A tyrosine on a helix is the most distinctive residue of this site on an N6-adenine methyltransferase-domain-containing protein from Agaricales. Around it lie small loop residues, prolines and several arginines. The binder is a nanobody, numbered sequentially along its chain rather than by an antibody scheme.

Target: MRLARALHALCAPTTSIAFVCCPTAFVAFQHTRPLRNARLLELDGRFAVLAPRAYVPYDMEDPTVLPAYMSANVDIAVVDPPFLNERTNRNIVATLRQIMRPAGKLVVITSTSVSDVLERLYDAAPLGPLRRTKVDVLHGRLQNDFACWGSWDGADEFGVEKGDTAEDADN

Starting nanobody: QVQLQESGGGLVQAGGSLRLSCAASGSLSSDYKMGWYRQAPGKQREFVAISEGSYRRSAGSVKGRFTISRDNAKNTVYLQMNSLEPEDTAVYYCNVSQGDEDYWGQGTQVTVSA

Folding the sequences together gives this model.
Amino acid sequence: MRLARALHALCAPTTSIAFVCCPTAFVAFQHTRPLRNARLLELDGRFAVLAPRAYVPYDMEDPTVLPAYMSANVDIAVVDPPFLNERTNRNIVATLRQIMRPAGKLVVITSTSVSDVLERLYDAAPLGPLRRTKVDVLHGRLQNDFACWGSWDGADEFGVEKGDTAEDADN
Amino acid sequence: QVQLQESGGGLVQAGGSLRLSCAASGSLSSDYKMGWYRQAPGKQREFVAISEGSYRRSAGSVKGRFTISRDNAKNTVYLQMNSLEPEDTAVYYCNVSQGDEDYWGQGTQVTVSA
């Protein structure tokens, strides 16, 4: 819920946003307010029926096999890598290098256990350097907490909503 | 309504170089993109390089070896391919993308012999 509102605050009506391997985030985002140029890059073909205008068939094992109109098309990419390892992130980086515009913004949601991998692989604009955001990722109550990173200057303020500090203004 | 003319393919020995070119004509938008894609036997067509305005990007698998360049006055892109390997053997397709529309050339064969 909070992530979807934070993403929406980055968007104009013409913004191109791609959800890579993160259908739950896509669904939450579209439920908050549908965006015309939202895409879901996903292997599960059932989304061709559920979200026909947004769905882009995508297999992470073939990371550069995508429709050509997706190349250099994406203003905001949101990724939740399905596996917590370097190989998966190398494939994701190959996809992002193809689809992201030069001034694009990347949001990565993953475990802090792969922070070293993130630092090594997401090392240059528009993919990095990554910095932690203010978005709390509470999905899964494991000891290895998930976090949210962003690739742009000011991403460390991403996730702060107007009014969030009003509850902290007690006497 | 967009026509693409590709040239420059052929047979080359491993370690060699080729330069592909592709000229676009017809109903081009002011912000169209041009790029190169390739399809090896038994594989799906994959991204090689893209150019939009002054922006250039190559796939990681060809980074450092292949360079895309563009002559905007001629609506033409080039792909300089250096240090060619047998794994680069494929049909290379030129693409114009504008909006959600893709236009493709007929492809040019590049064959790299060991």

All structures, and all verdicts on whether a mutation helps or harms binding, come from computation rather than measurement. Each variant is compared with the template, the best design so far.

At the start, the nanobody's framework lies against target T64, V65, A68 and S71. CDR1 reaches target S71, CDR2 extends from S71 and A72 to R97, R101 and P102, and CDR3 meets A68, Y69 and R39.

## Variant 1: R56I/R57N/D100Q

R56I/R57N/D100Q is computed to be strongly unfavorable. In the template, binder R57 packs against target R97 and hydrogen-bonds to its backbone, binder D100 forms a salt bridge with target R39, and binder R56 has no steady contact. The variant cannot be placed reliably, and the three mutations cannot be judged separately.

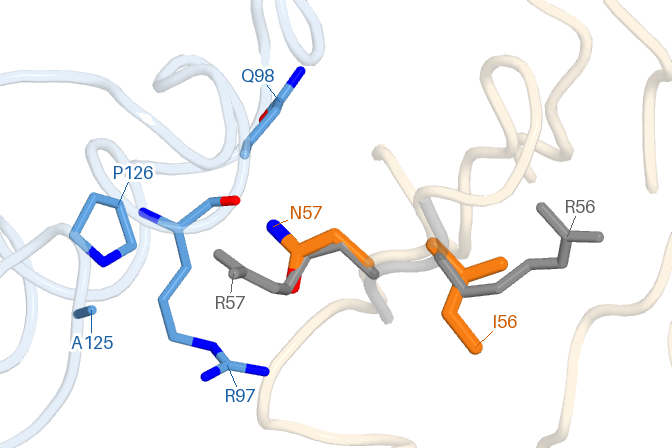
R57N and R56I laid onto the template's pose, with old side chains gray, new ones orange and target R97, Q98, A125 and P126 blue. Throughout, dashed lines are the polar contacts of just the one model drawn; the text goes by what most predictions agree on, which may be fewer bonds.

## Variant 2: R57Y/S58Y

With R57Y/S58Y, the modelled interface deteriorates sharply. Both original CDR2 residues hydrogen-bond to target R97, S58 through its backbone. The variant adopts a different pose, in which binder Y57 rests on target P57 and binder Y58 finds no steady partner. Two adjacent aromatic rings may be hard to accommodate in the original arrangement.

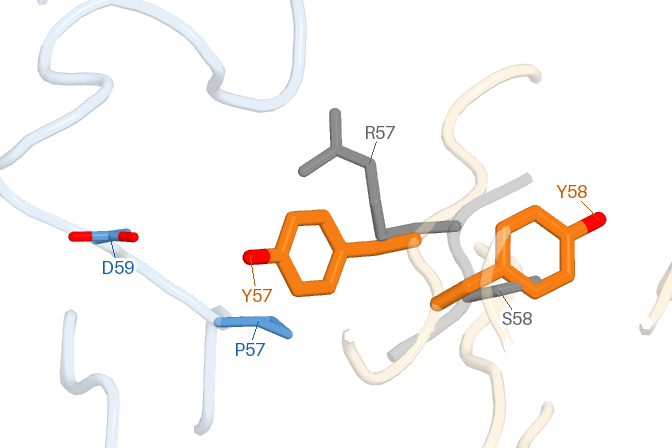
R57Y/S58Y near target P57 and D59, with the old binder laid onto the new pose.

## Variant 3: Y55H/R56I/R57N

Y55H/R56I/R57N gives a much poorer predicted binder, with no dependable pose. It alters two CDR2 contacts at once: the packing of binder Y55 on target A72 and P102, and the hold of binder R57 on target R97.

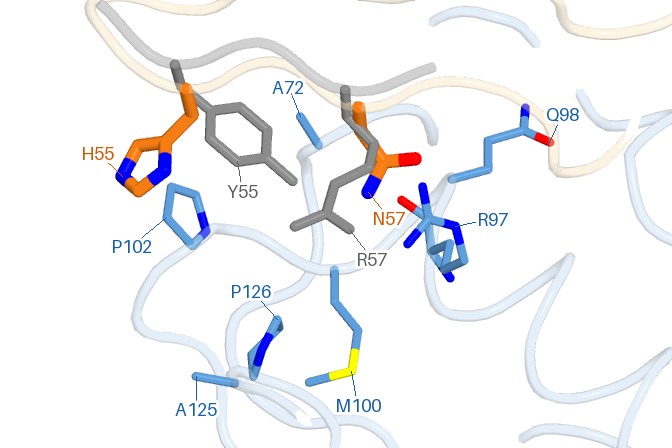
R57N and Y55H laid onto the template's pose, near target A72, R97 and P102.

## Variant 4: R57N

R57N alone is predicted to be deleterious. It removes a positive charge from beside target R97, but the packing and hydrogen bond there disappear too. The nanobody shifts, and its N57 lies against target P57. In this template, the long side chain's contacts seem to outweigh the repulsion.

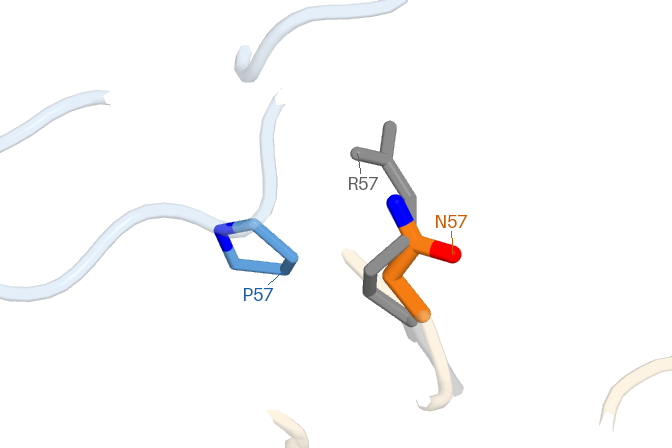
R57N near target P57, with the old binder laid onto the new pose.

## Variant 5: I50Q/S97G

I50Q/S97G is predicted to destabilize the complex severely, and no convincing pose emerges. Binder I50 packs on target S71 and A72, while binder S97 only grazes target A68 and Y69. Glutamine may be too polar for the first contact, or glycine may loosen CDR3.

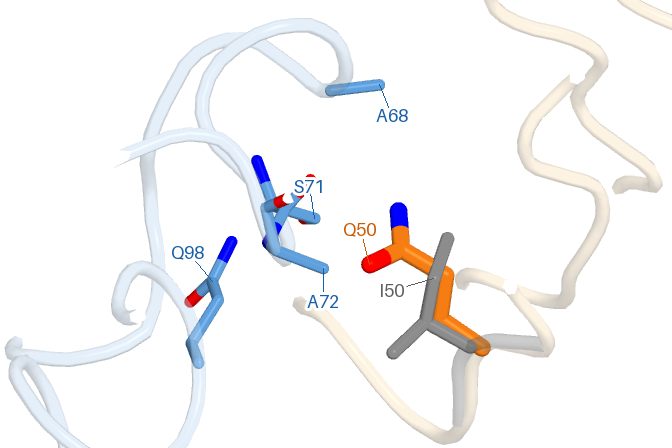
I50Q laid onto the template's pose, near target A68, S71, A72 and Q98.

## Variant 6: N95K

The modelled interface deteriorates greatly with N95K. Binder N95, at the base of CDR3, lightly touches target A68, and the lysine variant has no reliable placement. Binder Y37, D102 and W104 already surround that alanine, probably leaving little room for a long, charged side chain.

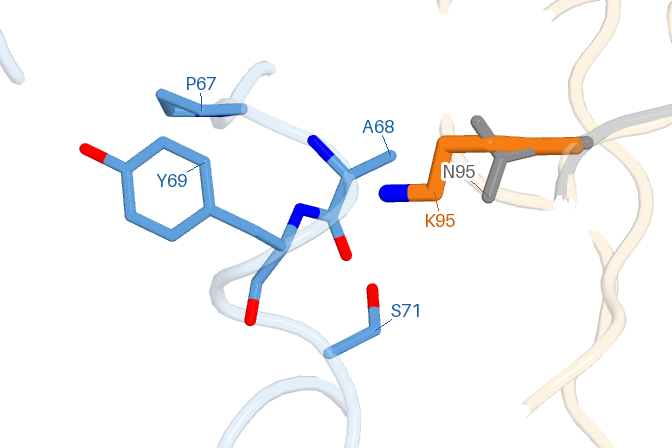
N95K laid onto the template's pose, near target P67, A68, Y69 and S71.

## Variant 7: Y55H

Y55H is computed to be highly unfavorable. The smaller ring keeps target P102 but loses A72, as does binder I50. Binder R57 gains a hydrogen bond to the backbone of target M100, and both it and binder K63 move away from the charge of target R97. These apparent gains seem not to repay the lost packing.

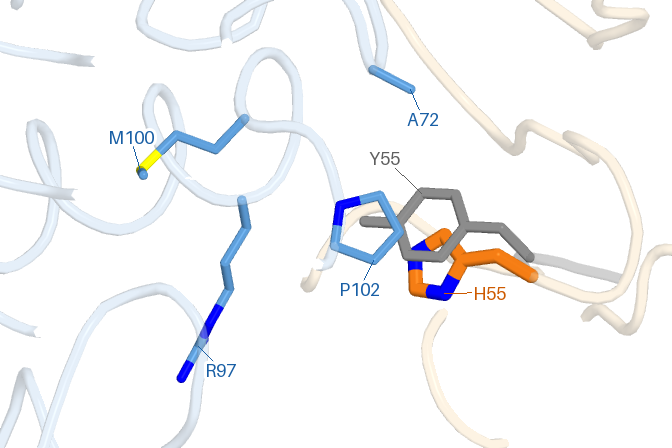
Y55H with target A72, R97, M100 and P102.

## Variant 8: S58K

S58K yields a far poorer predicted binder, whose pose is uncertain. Binder S58 bonds to target R97 through its backbone, which lysine could also do, so the contacts alone do not explain the loss. Another positive charge in this basic neighborhood may contribute.

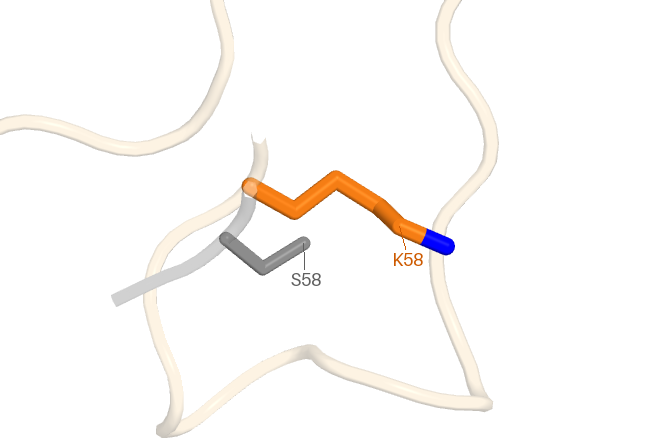
S58K, with no target residue close enough to be drawn.

## Variant 9: K33Y

K33Y is predicted to be strongly deleterious. Binder K33, in CDR1, donates a hydrogen bond to the backbone of target S71, whereas the tyrosine variant finds no credible pose. A flexible chain ending in a compact amine plausibly reaches this carbonyl better than a rigid ring can.

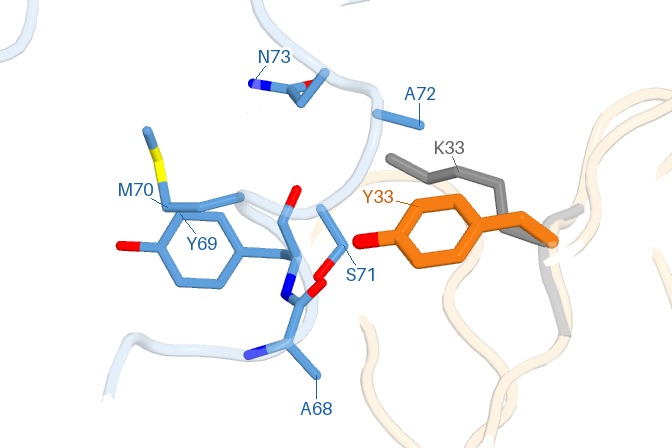
K33Y laid onto the template's pose, beside target residues A68 to N73.

## Variant 10: D100Q

With D100Q, the modelled interface improves. The CDR3 salt bridge to target R39 is lost, and the glutamine only brushes target R39 and Y69. However, binder Y37 gains a hydrogen bond to the backbone of target A68. Releasing the salt bridge may let the nanobody settle better against the helix. This variant becomes the template.

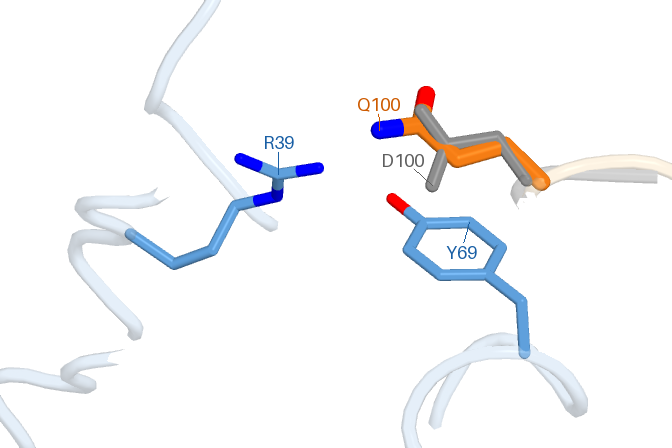
D100Q with target R39 and Y69.

## Variant 11: L28I/K33R/E52D

L28I/K33R/E52D is computed to be very unfavorable, leaving the pose unresolved. In the template, binder K33 bonds to the backbones of both target Y69 and S71, binder E52 pairs with target R101, and binder L28 has no steady contact. Even conservative mutations alter reach and shape, although no single one can be blamed here.

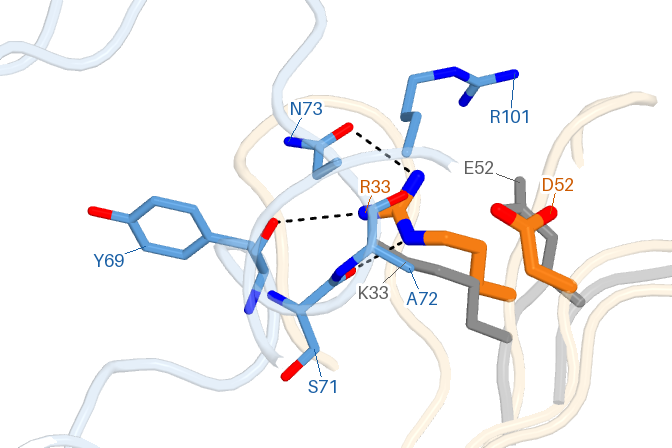
K33R and E52D with target Y69, S71, A72, N73 and R101.

## Variant 12: Y55H

On the D100Q template, Y55H is predicted to destabilize the complex, by a smaller margin than before. Histidine again retains target P102 and gives up A72, and binder K33 loses its bond to the backbone of target Y69. The lone mutation appears to disturb contacts beyond its own.

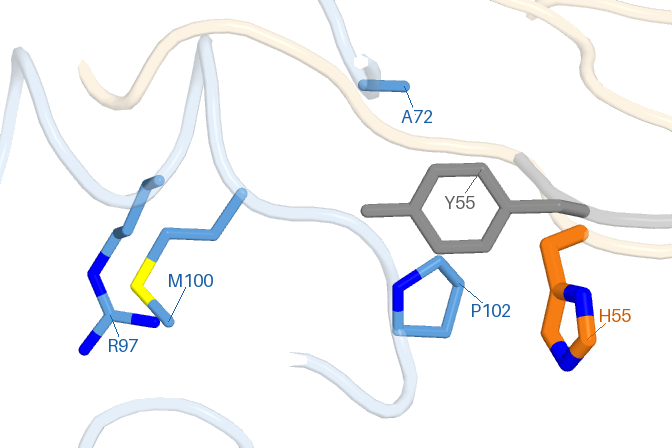
Y55H on the D100Q template, with target A72, R97, M100 and P102.

## Variant 13: Y55H/R57N/A59N

Y55H/R57N/A59N is a better predicted binder. Binder H55 still packs on target P102 without reaching A72. Binder R57, which in this template merely places a like charge near target R97, gives way to an asparagine that hydrogen-bonds to the R97 backbone. Binder A59 has no steady contact, but N59 packs on target T64 and hydrogen-bonds to it.

Y55H and R57N are each unfavorable in their single tests, so context matters. The new contact with target T64 may steady CDR2, but A59N is not tested alone and the credit belongs to the combination. All three mutations enter the template.

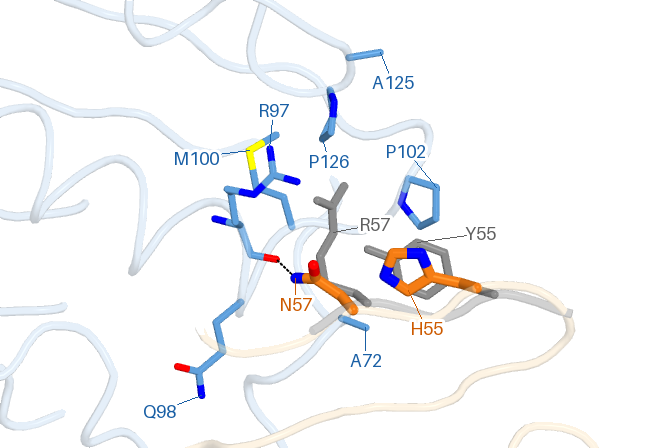
R57N and Y55H with target A72, R97, Q98, M100 and P102.

## Variant 14: K33R/D102S

K33R/D102S is predicted to destabilize the complex greatly, and no trustworthy pose remains. In the template, binder K33 bonds to the backbones of target Y69 and S71, while binder D102 packs on target A68 and Y69 and bonds to the Y69 backbone. Changing both probably undermines the grip on this segment.

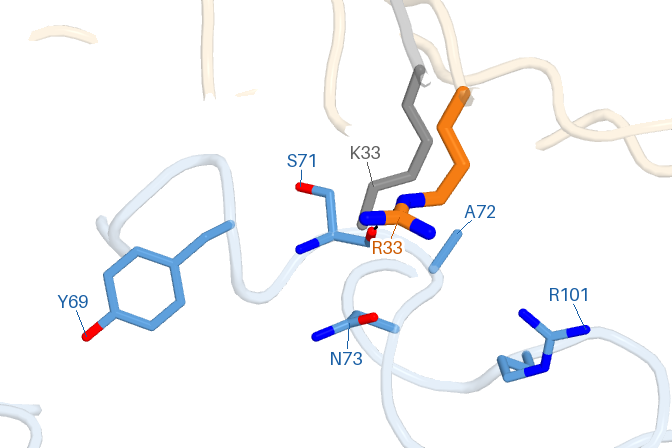
K33R with target Y69, S71, A72, N73 and R101.

## Variant 15: E52A/R56I

E52A/R56I is predicted to be beneficial. Binder E52 no longer pairs with target R101 in this template and only skims target A72, as does the alanine replacing it. Neither residue at binder position 56 contacts the target steadily. Elsewhere, binder Q100 now packs on target Y69. Shedding two unpaired charges may help, but the local contacts do not explain the gain. Both mutations are kept.

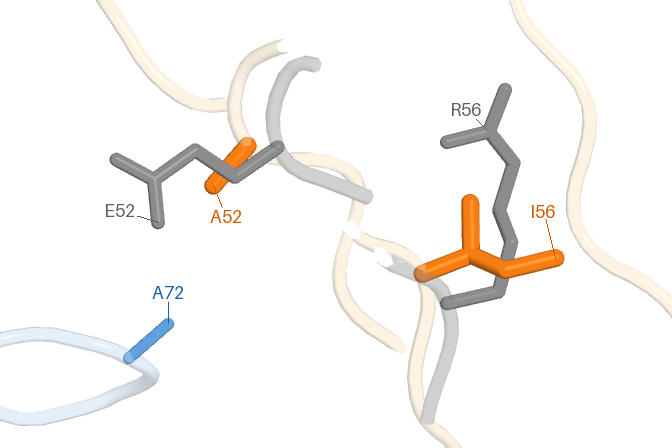
E52A/R56I with target A72.

## What the target wants

The best design carries E52A/Y55H/R56I/R57N/A59N/D100Q and is a far better predicted binder than the start, with a confidently modelled interface.

Final nanobody: QVQLQESGGGLVQAGGSLRLSCAASGSLSSDYKMGWYRQAPGKQREFVAISAGSHINSNGSVKGRFTISRDNAKNTVYLQMNSLEPEDTAVYYCNVSQGQEDYWGQGTQVTVSA

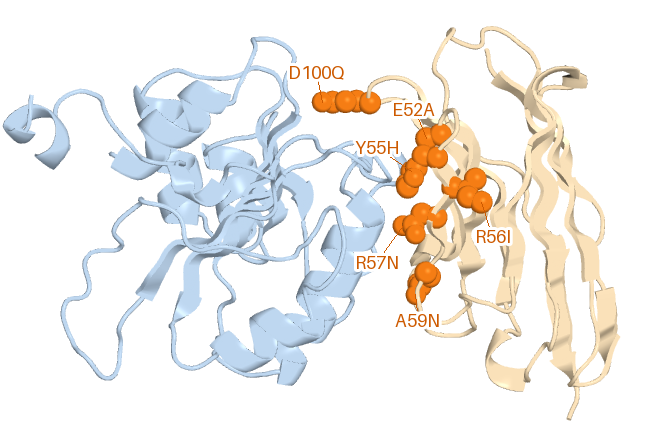
The final complex, with the target pale blue, the binder pale orange and the mutated side chains as orange spheres.

The predictions favor close packing and backbone hydrogen bonds along target A68 to S71. Aromatic binder residues Y37 and W104 cover target A68, while binder S97, Q100 and D102 pack on target Y69. Binder K33, Y37 and D102 supply the hydrogen bonds, and hydrophobic I50 rests on target S71. In the framework, Q44, E46 and F47 engage target V65, T64 and Q98, although these positions are never varied.

In CDR2, the predictions favor a set of residues that work together: histidine at 55 against target P102, and short amides at 57 and 59 that bond to target R97 and T64. Salt bridges to target R39 and R101 appear dispensable, and neutral glutamine is preferred to aspartate at binder position 100.

The models disfavor lysine at binder positions 58 and 95, paired tyrosines at 57 and 58, and Y55H or R57N alone. Every variant that replaces binder K33, I50 or D102 also fares much worse, though only K33 is tested singly.